# Fitting a minibinder to a Streptomyces nucleotidyltransferase domain

A glutamate, flanked by two others, sat beside a stretch of leucines and phenylalanines on the target, a nucleotidyltransferase domain-containing protein from Streptomyces. Facing it was a helical minibinder of 70 residues.

Target sequence: MITPDGARLVREHTVYSCVMGSRAFGLATAGSDTDRRGVFLAPTPLFWGFTKPPSHVEGPAEEQFSWELERFCELALRANPNVLECLHSPLVERIDATGRELVALRSAFLSRS

Starting binder: MASEELRRMFRAFAKVAKKMLKKKDSDSDEVSSLESLVDEFEDMIDNSDDIKGLIDAFKDVLSKLHEVLG

Here is the predicted structure of the unmutated complex.
């Protein structure tokens, strides 16, 4: 589902965004030079008219994918490699105070003790 | 302010942890014990000003969750 609200969520509420594309770029992509991955934190739904935020948003840029925070946490707790690699990207394009706290917790997801 | 953002993150983690535990063997003593630990963590999220304590509790929950799920 493509919605204007999704594009607005990514534009206005992204807490972390990074570039993942350097290896995919080198592996001969079919039309992308830069893959972007992000995490957004939706405003409280009770005050903004959302009944439930989407779990993810594609776009607004080409090759851009963003997870809602709860969905991101679920994938991280399941040790999803794409989500964990996202937190270790060397090319961070956007990060705020919430995103810094999320990145600070990344070693806890990898630690077995 | 950073404290409020961190609490919202911890609430998200706690919510997800409870969901994952309910899909496991809910009659298990290990699962019940961990559910109680997650409930205590949730109480700390809402009622404690001890941020260091919250982070320590999160790491404890995460460690035990990995043992139960893995």
């Amino acid at each position: 589902m493509i919605t204007p609200d999704g594009a607005r969520l990514v534009r206005e509420h992204t807490v972390y965004s990074c570039v993942m594309g350097s290896r995919a770029f080198g592996l001969a992509t079919a039309g992308s030079d830069t893959d972007r991955r992000g995490v957004f934190l939706a405003p409280t739904p009770l005050f903004w008219g959302f009944t439930k935020p989407p779990s993810h948003v594609e776009g607004p840029a080409e090759e851009q994918f963003s997870w809602e925070l709860e969905r991101f946490c679920e994938l991280a707790l399941r040790a999803n490699p794409n989500v964990l690699e996202c937190l270790h990207s060397p090319l961070v394009e956007r990060i705020d105070a919430t995103g810094r706290e999320l990145v600070a917790l990344r070693s806890a997801f990898l630690s077995r003790s | 302010m950073a404290s409020e953002e961190l609490r919202r993150m911890f609430r998200a983690f706690a919510k997800v942890a409870k969901k994952m535990l309910k899909k496991k063997d809910s009659d298990s003593d290990e699962v019940s014990s961990l559910e109680s630990l997650v409930d205590e963590f949730e109480d700390m999220i809402d009622n404690s000003d001890d941020i260091k304590g919250l982070i320590d509790a999160f790491k404890d929950v995460l460690s035990k969750l990995h043992e139960v799920l893995g």

That glutamate, target E70, began in a salt bridge with binder K15. The binder's first helix supplied most of the interface, while its third rested against target L77, L105, A108 and F109.

All structures and binding changes described here were computed rather than measured. Each step edited the baseline, meaning the best design so far, and its edits were carried forward only if predicted binding improved.

## Along the first helix

Step 1, M9E, appeared to compromise predicted binding severely. Binder M9 had nestled among target L69, E101 and L102, and with glutamate there, no reliable binding position emerged. A negative charge probably suited neither the leucines nor the acidic neighbor.

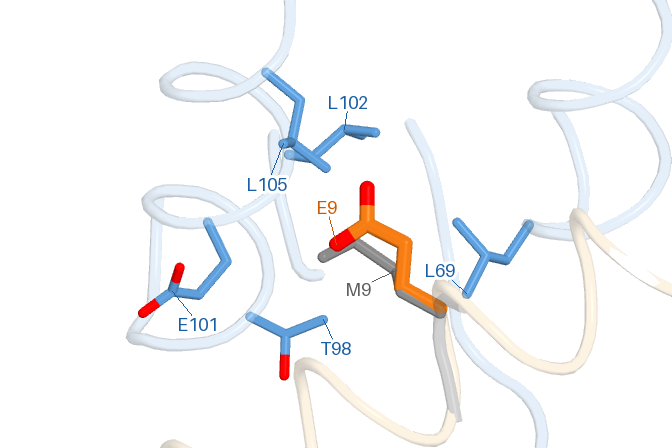
M9E laid onto the earlier pose, with the old side chain gray, the new one orange, and target L69, E101 and L102 among the blue residues. The close-ups each come from a single predicted structure, whose polar contacts are dashed; only those that persist from model to model count as bonds in the text.

Bearing A12Y and K19E in step 2, the binder was predicted to bind far less strongly. Binder A12 had only grazed target E70 and C73, and binder K19 had no lasting partner, yet the variant could not be placed with confidence. Tyrosine's bulk or added negative charge near the target's glutamates could have been responsible.

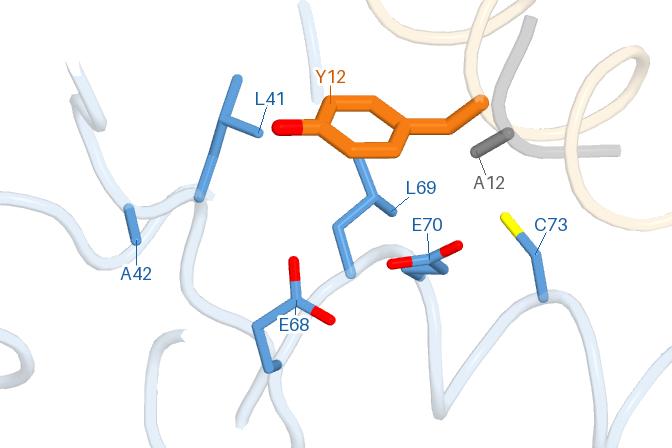
A12Y beside target L41, E68, E70 and C73.

In step 3, the modeling suggested that R8L with F13W greatly loosened binding. Binder R8 had leaned on target L41, and binder F13 on target C73, L77 and F109. The variant found no convincing fit. Tryptophan may have been too large, though neither edit was tried alone.

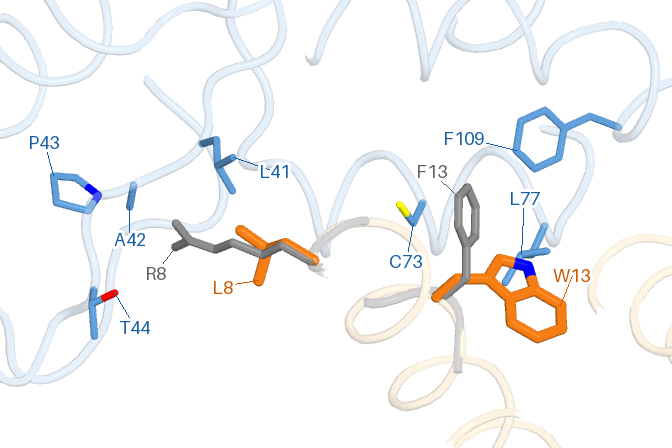
F13W and R8L laid onto the earlier pose, near target L41, C73, L77 and F109.

Step 4 tried E5A and V16P. Predicted verdict: neutral. Alanine gave up a hydrogen bond to target T98 but touched target A97 and T98, while proline kept valine's partners, target E74 and L77. Proline usually strains a helix, but this pair showed no net cost.

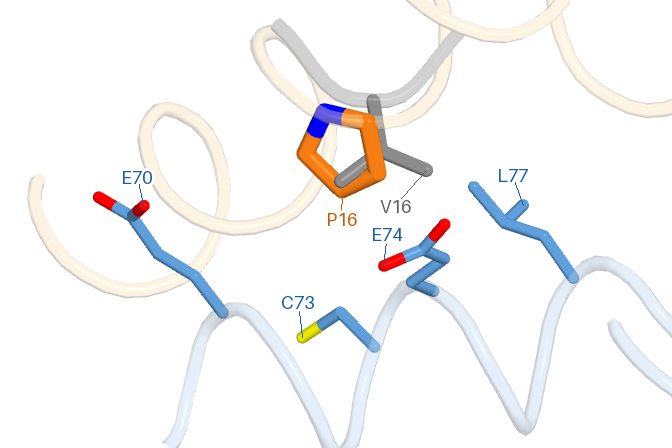
V16P facing target E70, C73, E74 and L77.

Step 5, M9I, appeared to boost predicted binding and became the baseline. Isoleucine kept target E101 and L102 and exchanged target L69 for T98, while binder L6 gained contact with target L105. A compact, branched hydrophobic side chain seemed to fit better than flexible methionine.

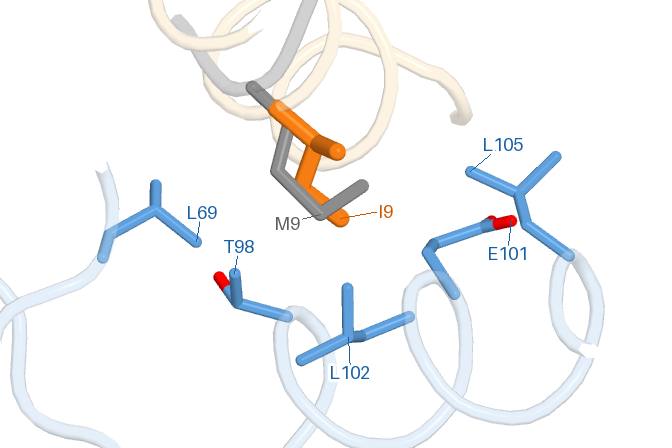
M9I among target L69, T98, E101, L102 and L105.

## Around target L77

With F58I and L65R in step 6, the binder was expected to bind about as strongly as the baseline. On the third helix, isoleucine lost phenylalanine's hold on target L105, A108 and F109. Arginine lay against target L77 and hydrogen-bonded to its backbone, where leucine had made only glancing contact. The two effects may have canceled.

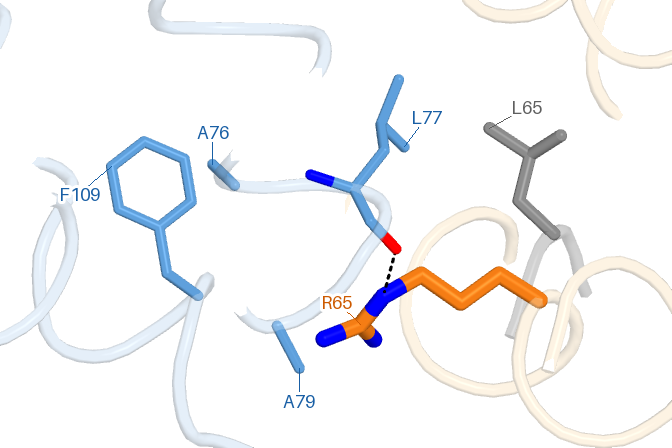
L65R near target A76, L77 and F109.

The modeled complex in step 7 suggested that M20I left binding essentially unchanged. Methionine, on the first helix, had rested on target L77 and R78, which isoleucine hardly reached. Those contacts apparently contributed little.

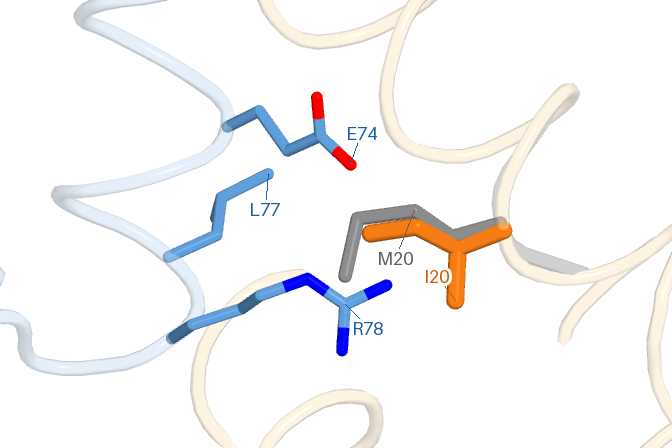
M20I opposite target E74, L77 and R78.

## The acidic patch and the third helix

Step 8 tried A12R and H66S. Predicted verdict: a gain, and both joined the baseline. Alanine had touched target L69, whereas arginine also reached target L41 and F47, hydrogen-bonded to the backbone of target A42, and formed salt bridges with target E68 and E70. Serine met target R112, replacing histidine's faint contact with target L77 and F109. A long, positive side chain among acids was the likelier explanation, but the edits were not separated.

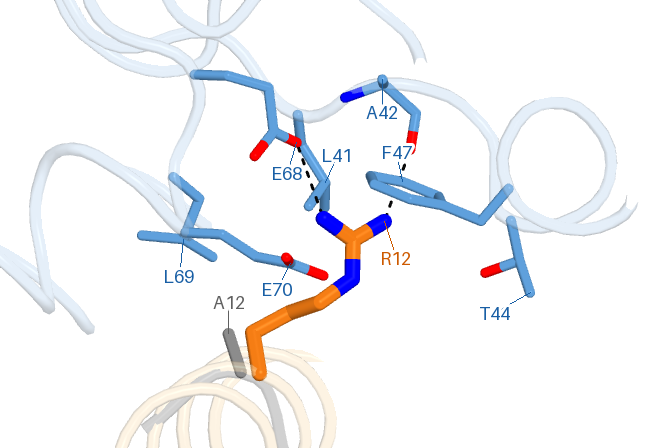
A12R with target L41, A42, F47, E68, L69 and E70.

Step 9, R12W with binder L69K, appeared to weaken predicted binding sharply. The binder shifted to a different pose, with tryptophan hydrogen-bonded to target E70 and lying along target C73, E74 and L77, and arginine's salt bridges gone. Lysine, replacing a leucine that had skimmed target L77 and R78, landed near target R112. Lost attraction and new repulsion could both have mattered.

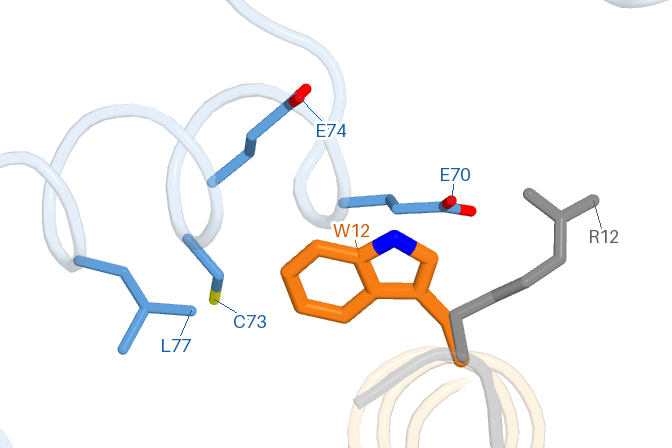
R12W by target E70, C73, E74 and L77, with the old binder laid onto the new pose.

Carrying A2R and F58L in step 10, the binder was predicted to bind much more weakly. Binder A2, in the opening loop, had touched target E101, and binder F58 had covered target L105, A108 and F109. No dependable pose remained. Since losing that ring had been tolerated in step 6, the contacts did not settle the cause.

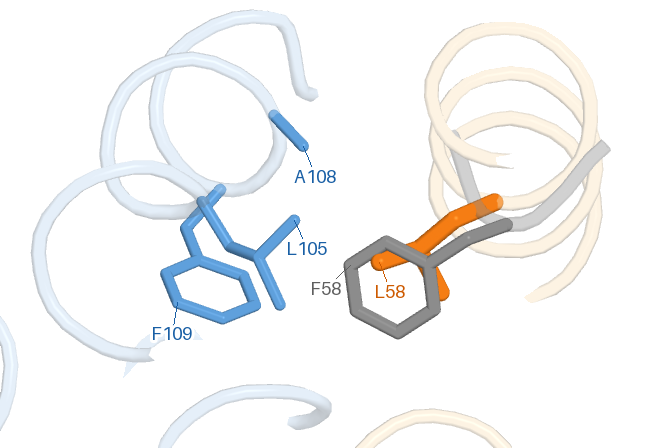
F58L against target L105, A108 and F109.

In step 11, the modeled complex suggested that S66N loosened binding. Asparagine kept serine's contact with target R112 and added a hydrogen bond to it. However, binder R8 lost its hydrogen bond to target T98, and binder R12 and L62 let go of target L41 and L77, respectively. Those scattered losses perhaps outweighed the local gain.

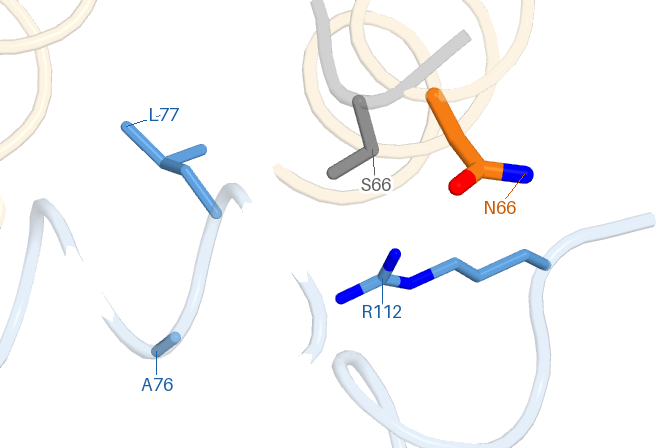
S66N near target A76, L77 and R112.

## The middle of the first helix

Step 12 tried I9L and V16N. Predicted verdict: a large loss. Binder I9 had fitted against target T98, E101 and L102, and binder V16 against target E70 and E74, but the variant's placement was uncertain. Leucine's different shape or asparagine's polarity might have upset the fit.

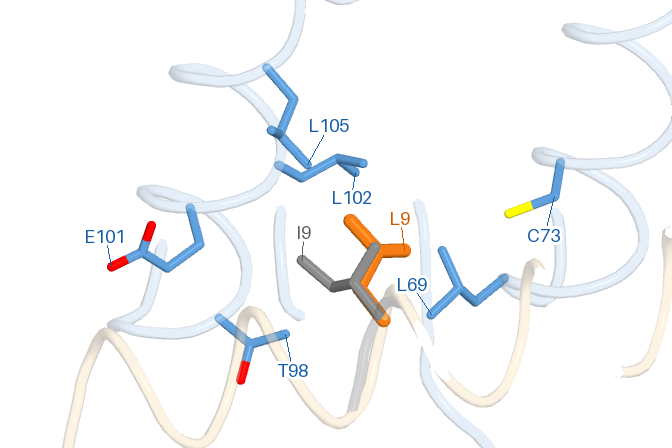
I9L laid onto the earlier pose, among target L69, T98, E101 and L102.

Step 13, R8Y with K19R, appeared to strengthen predicted binding, and both edits entered the baseline. Tyrosine stayed on target L41 without arginine's hydrogen bond to target T98, and binder R12 released target L41 and A42. Binder R19 formed a salt bridge with target E70 that lysine had not held, a plausible but unisolated source of the gain.

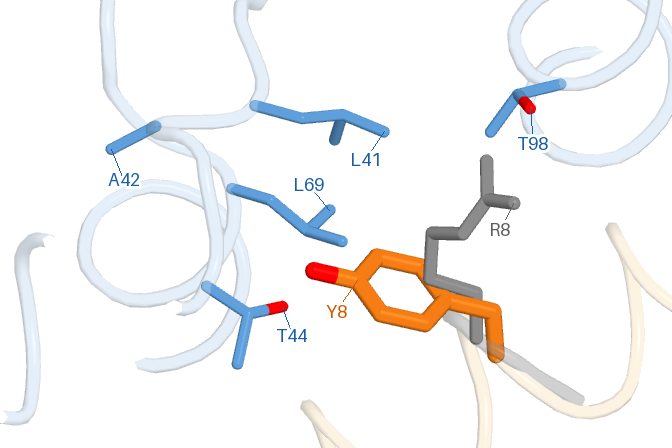
R8Y beside target L41, L69 and T98.

Bearing S3T and V16P in step 14, the binder was expected to bind far less strongly. Threonine preserved the opening loop's hydrogen bond to target E101. Proline traded target C73 for L77, while binder R12 lost target F47 and binder L62 lost target L77, suggesting a wider disturbance.

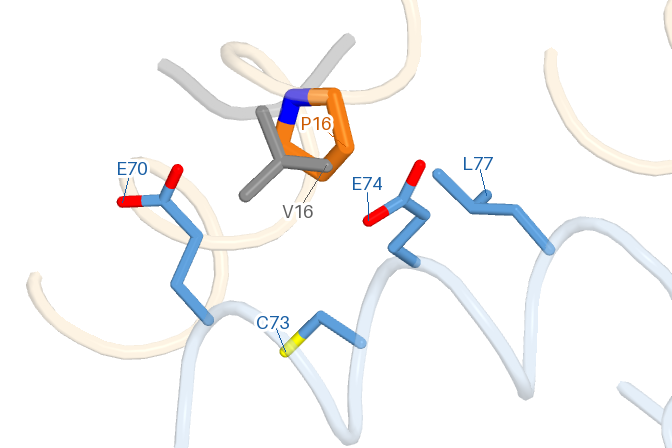
V16P alongside target E70, C73, E74 and L77.

The modeled complex in step 15 suggested that V16P alone loosened binding, though less drastically. Proline again swapped target C73 for L77, and binder L62 again lost target L77. New contacts from binder Y8 and F13 did not compensate. Given step 4, proline's cost probably depended on the surrounding sequence. S3T seemed to have deepened the loss in step 14, for reasons its own contacts did not reveal.

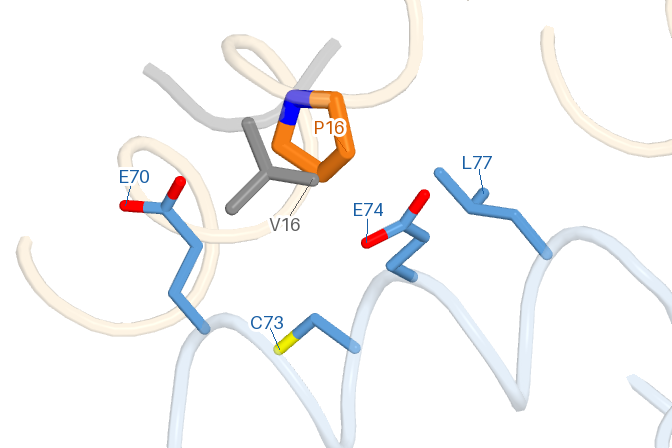
V16P with target E70, C73, E74 and L77.

Step 16 tried Y8V and R19Q. Predicted verdict: neutral. Valine still touched target L41, and glutamine dropped the salt bridge to target E70. Binder R12 recovered target L41 and the backbone of target A42, which may have made up the difference.

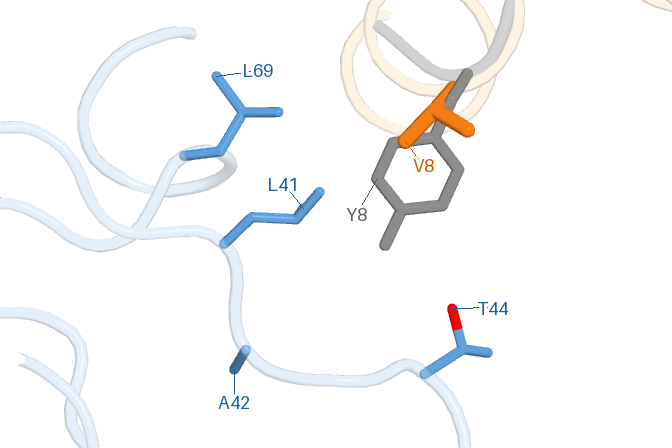
Y8V near target L41, A42, T44 and L69.

## The edge by target L77 and R78

Step 17, M20I with binder G70N, appeared to boost predicted binding, and both edits were kept. Isoleucine withdrew from methionine's contacts with target E74, L77 and R78. The terminal asparagine hydrogen-bonded to the backbone of target L77, which glycine had only brushed. Binder L69 also settled onto target L77, and binder R19 added a salt bridge to target E74. M20I alone had been neutral, pointing toward G70N, although that was on an earlier baseline.

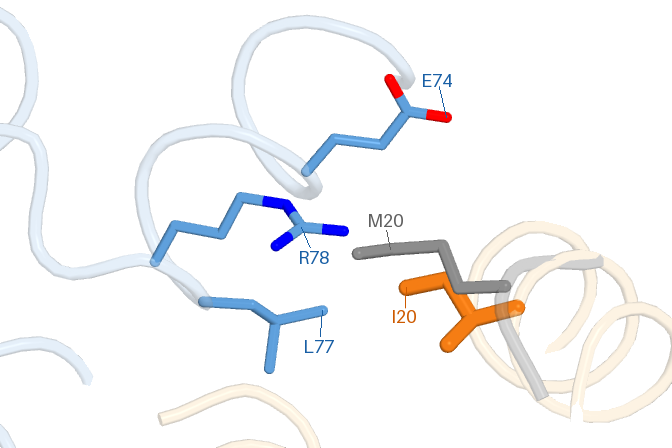
M20I beside target E74, L77 and R78.

## What this target wants

Step 17 produced the best design overall, carrying R8Y, M9I, A12R, K19R, M20I, H66S and G70N. Its interface was modeled with confidence, and its predicted binding was far better than the starting binder's.

Final binder: MASEELRYIFRRFAKVAKRILKKKDSDSDEVSSLESLVDEFEDMIDNSDDIKGLIDAFKDVLSKLSEVLN

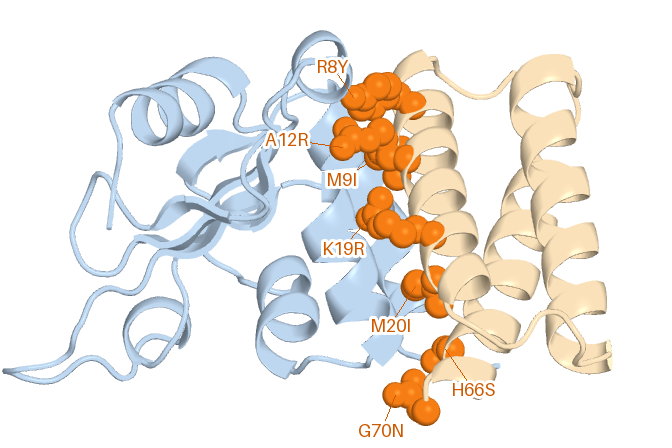
The whole final complex, with the target pale blue, the binder pale orange, and side chains that differ from the start as orange spheres.

The predictions favored a hydrophobic center: binder I9 against target T98, E101 and L102, binder F13 against target C73 and L77, and binder L6, F10, F58 and L62 over the target's L105 to F109 stretch. Valine suited binder position 16, while position 8 could meet target L41 with several side chains.

Beside that center, they favored long, positive side chains, with binder R12, K15 and R19 facing the target's E68, E70 and E74 cluster. At the binder's tail, small polar S66 and N70 both ended up hydrogen-bonded to the backbone of target L77.

Single edits argued against glutamate at binder position 9, asparagine at 66 and, in the later design, proline at 16. Large aromatics at binder position 12, tryptophan at 13 and charges placed near like charges on the target were also disfavored in the predictions, though only in paired edits.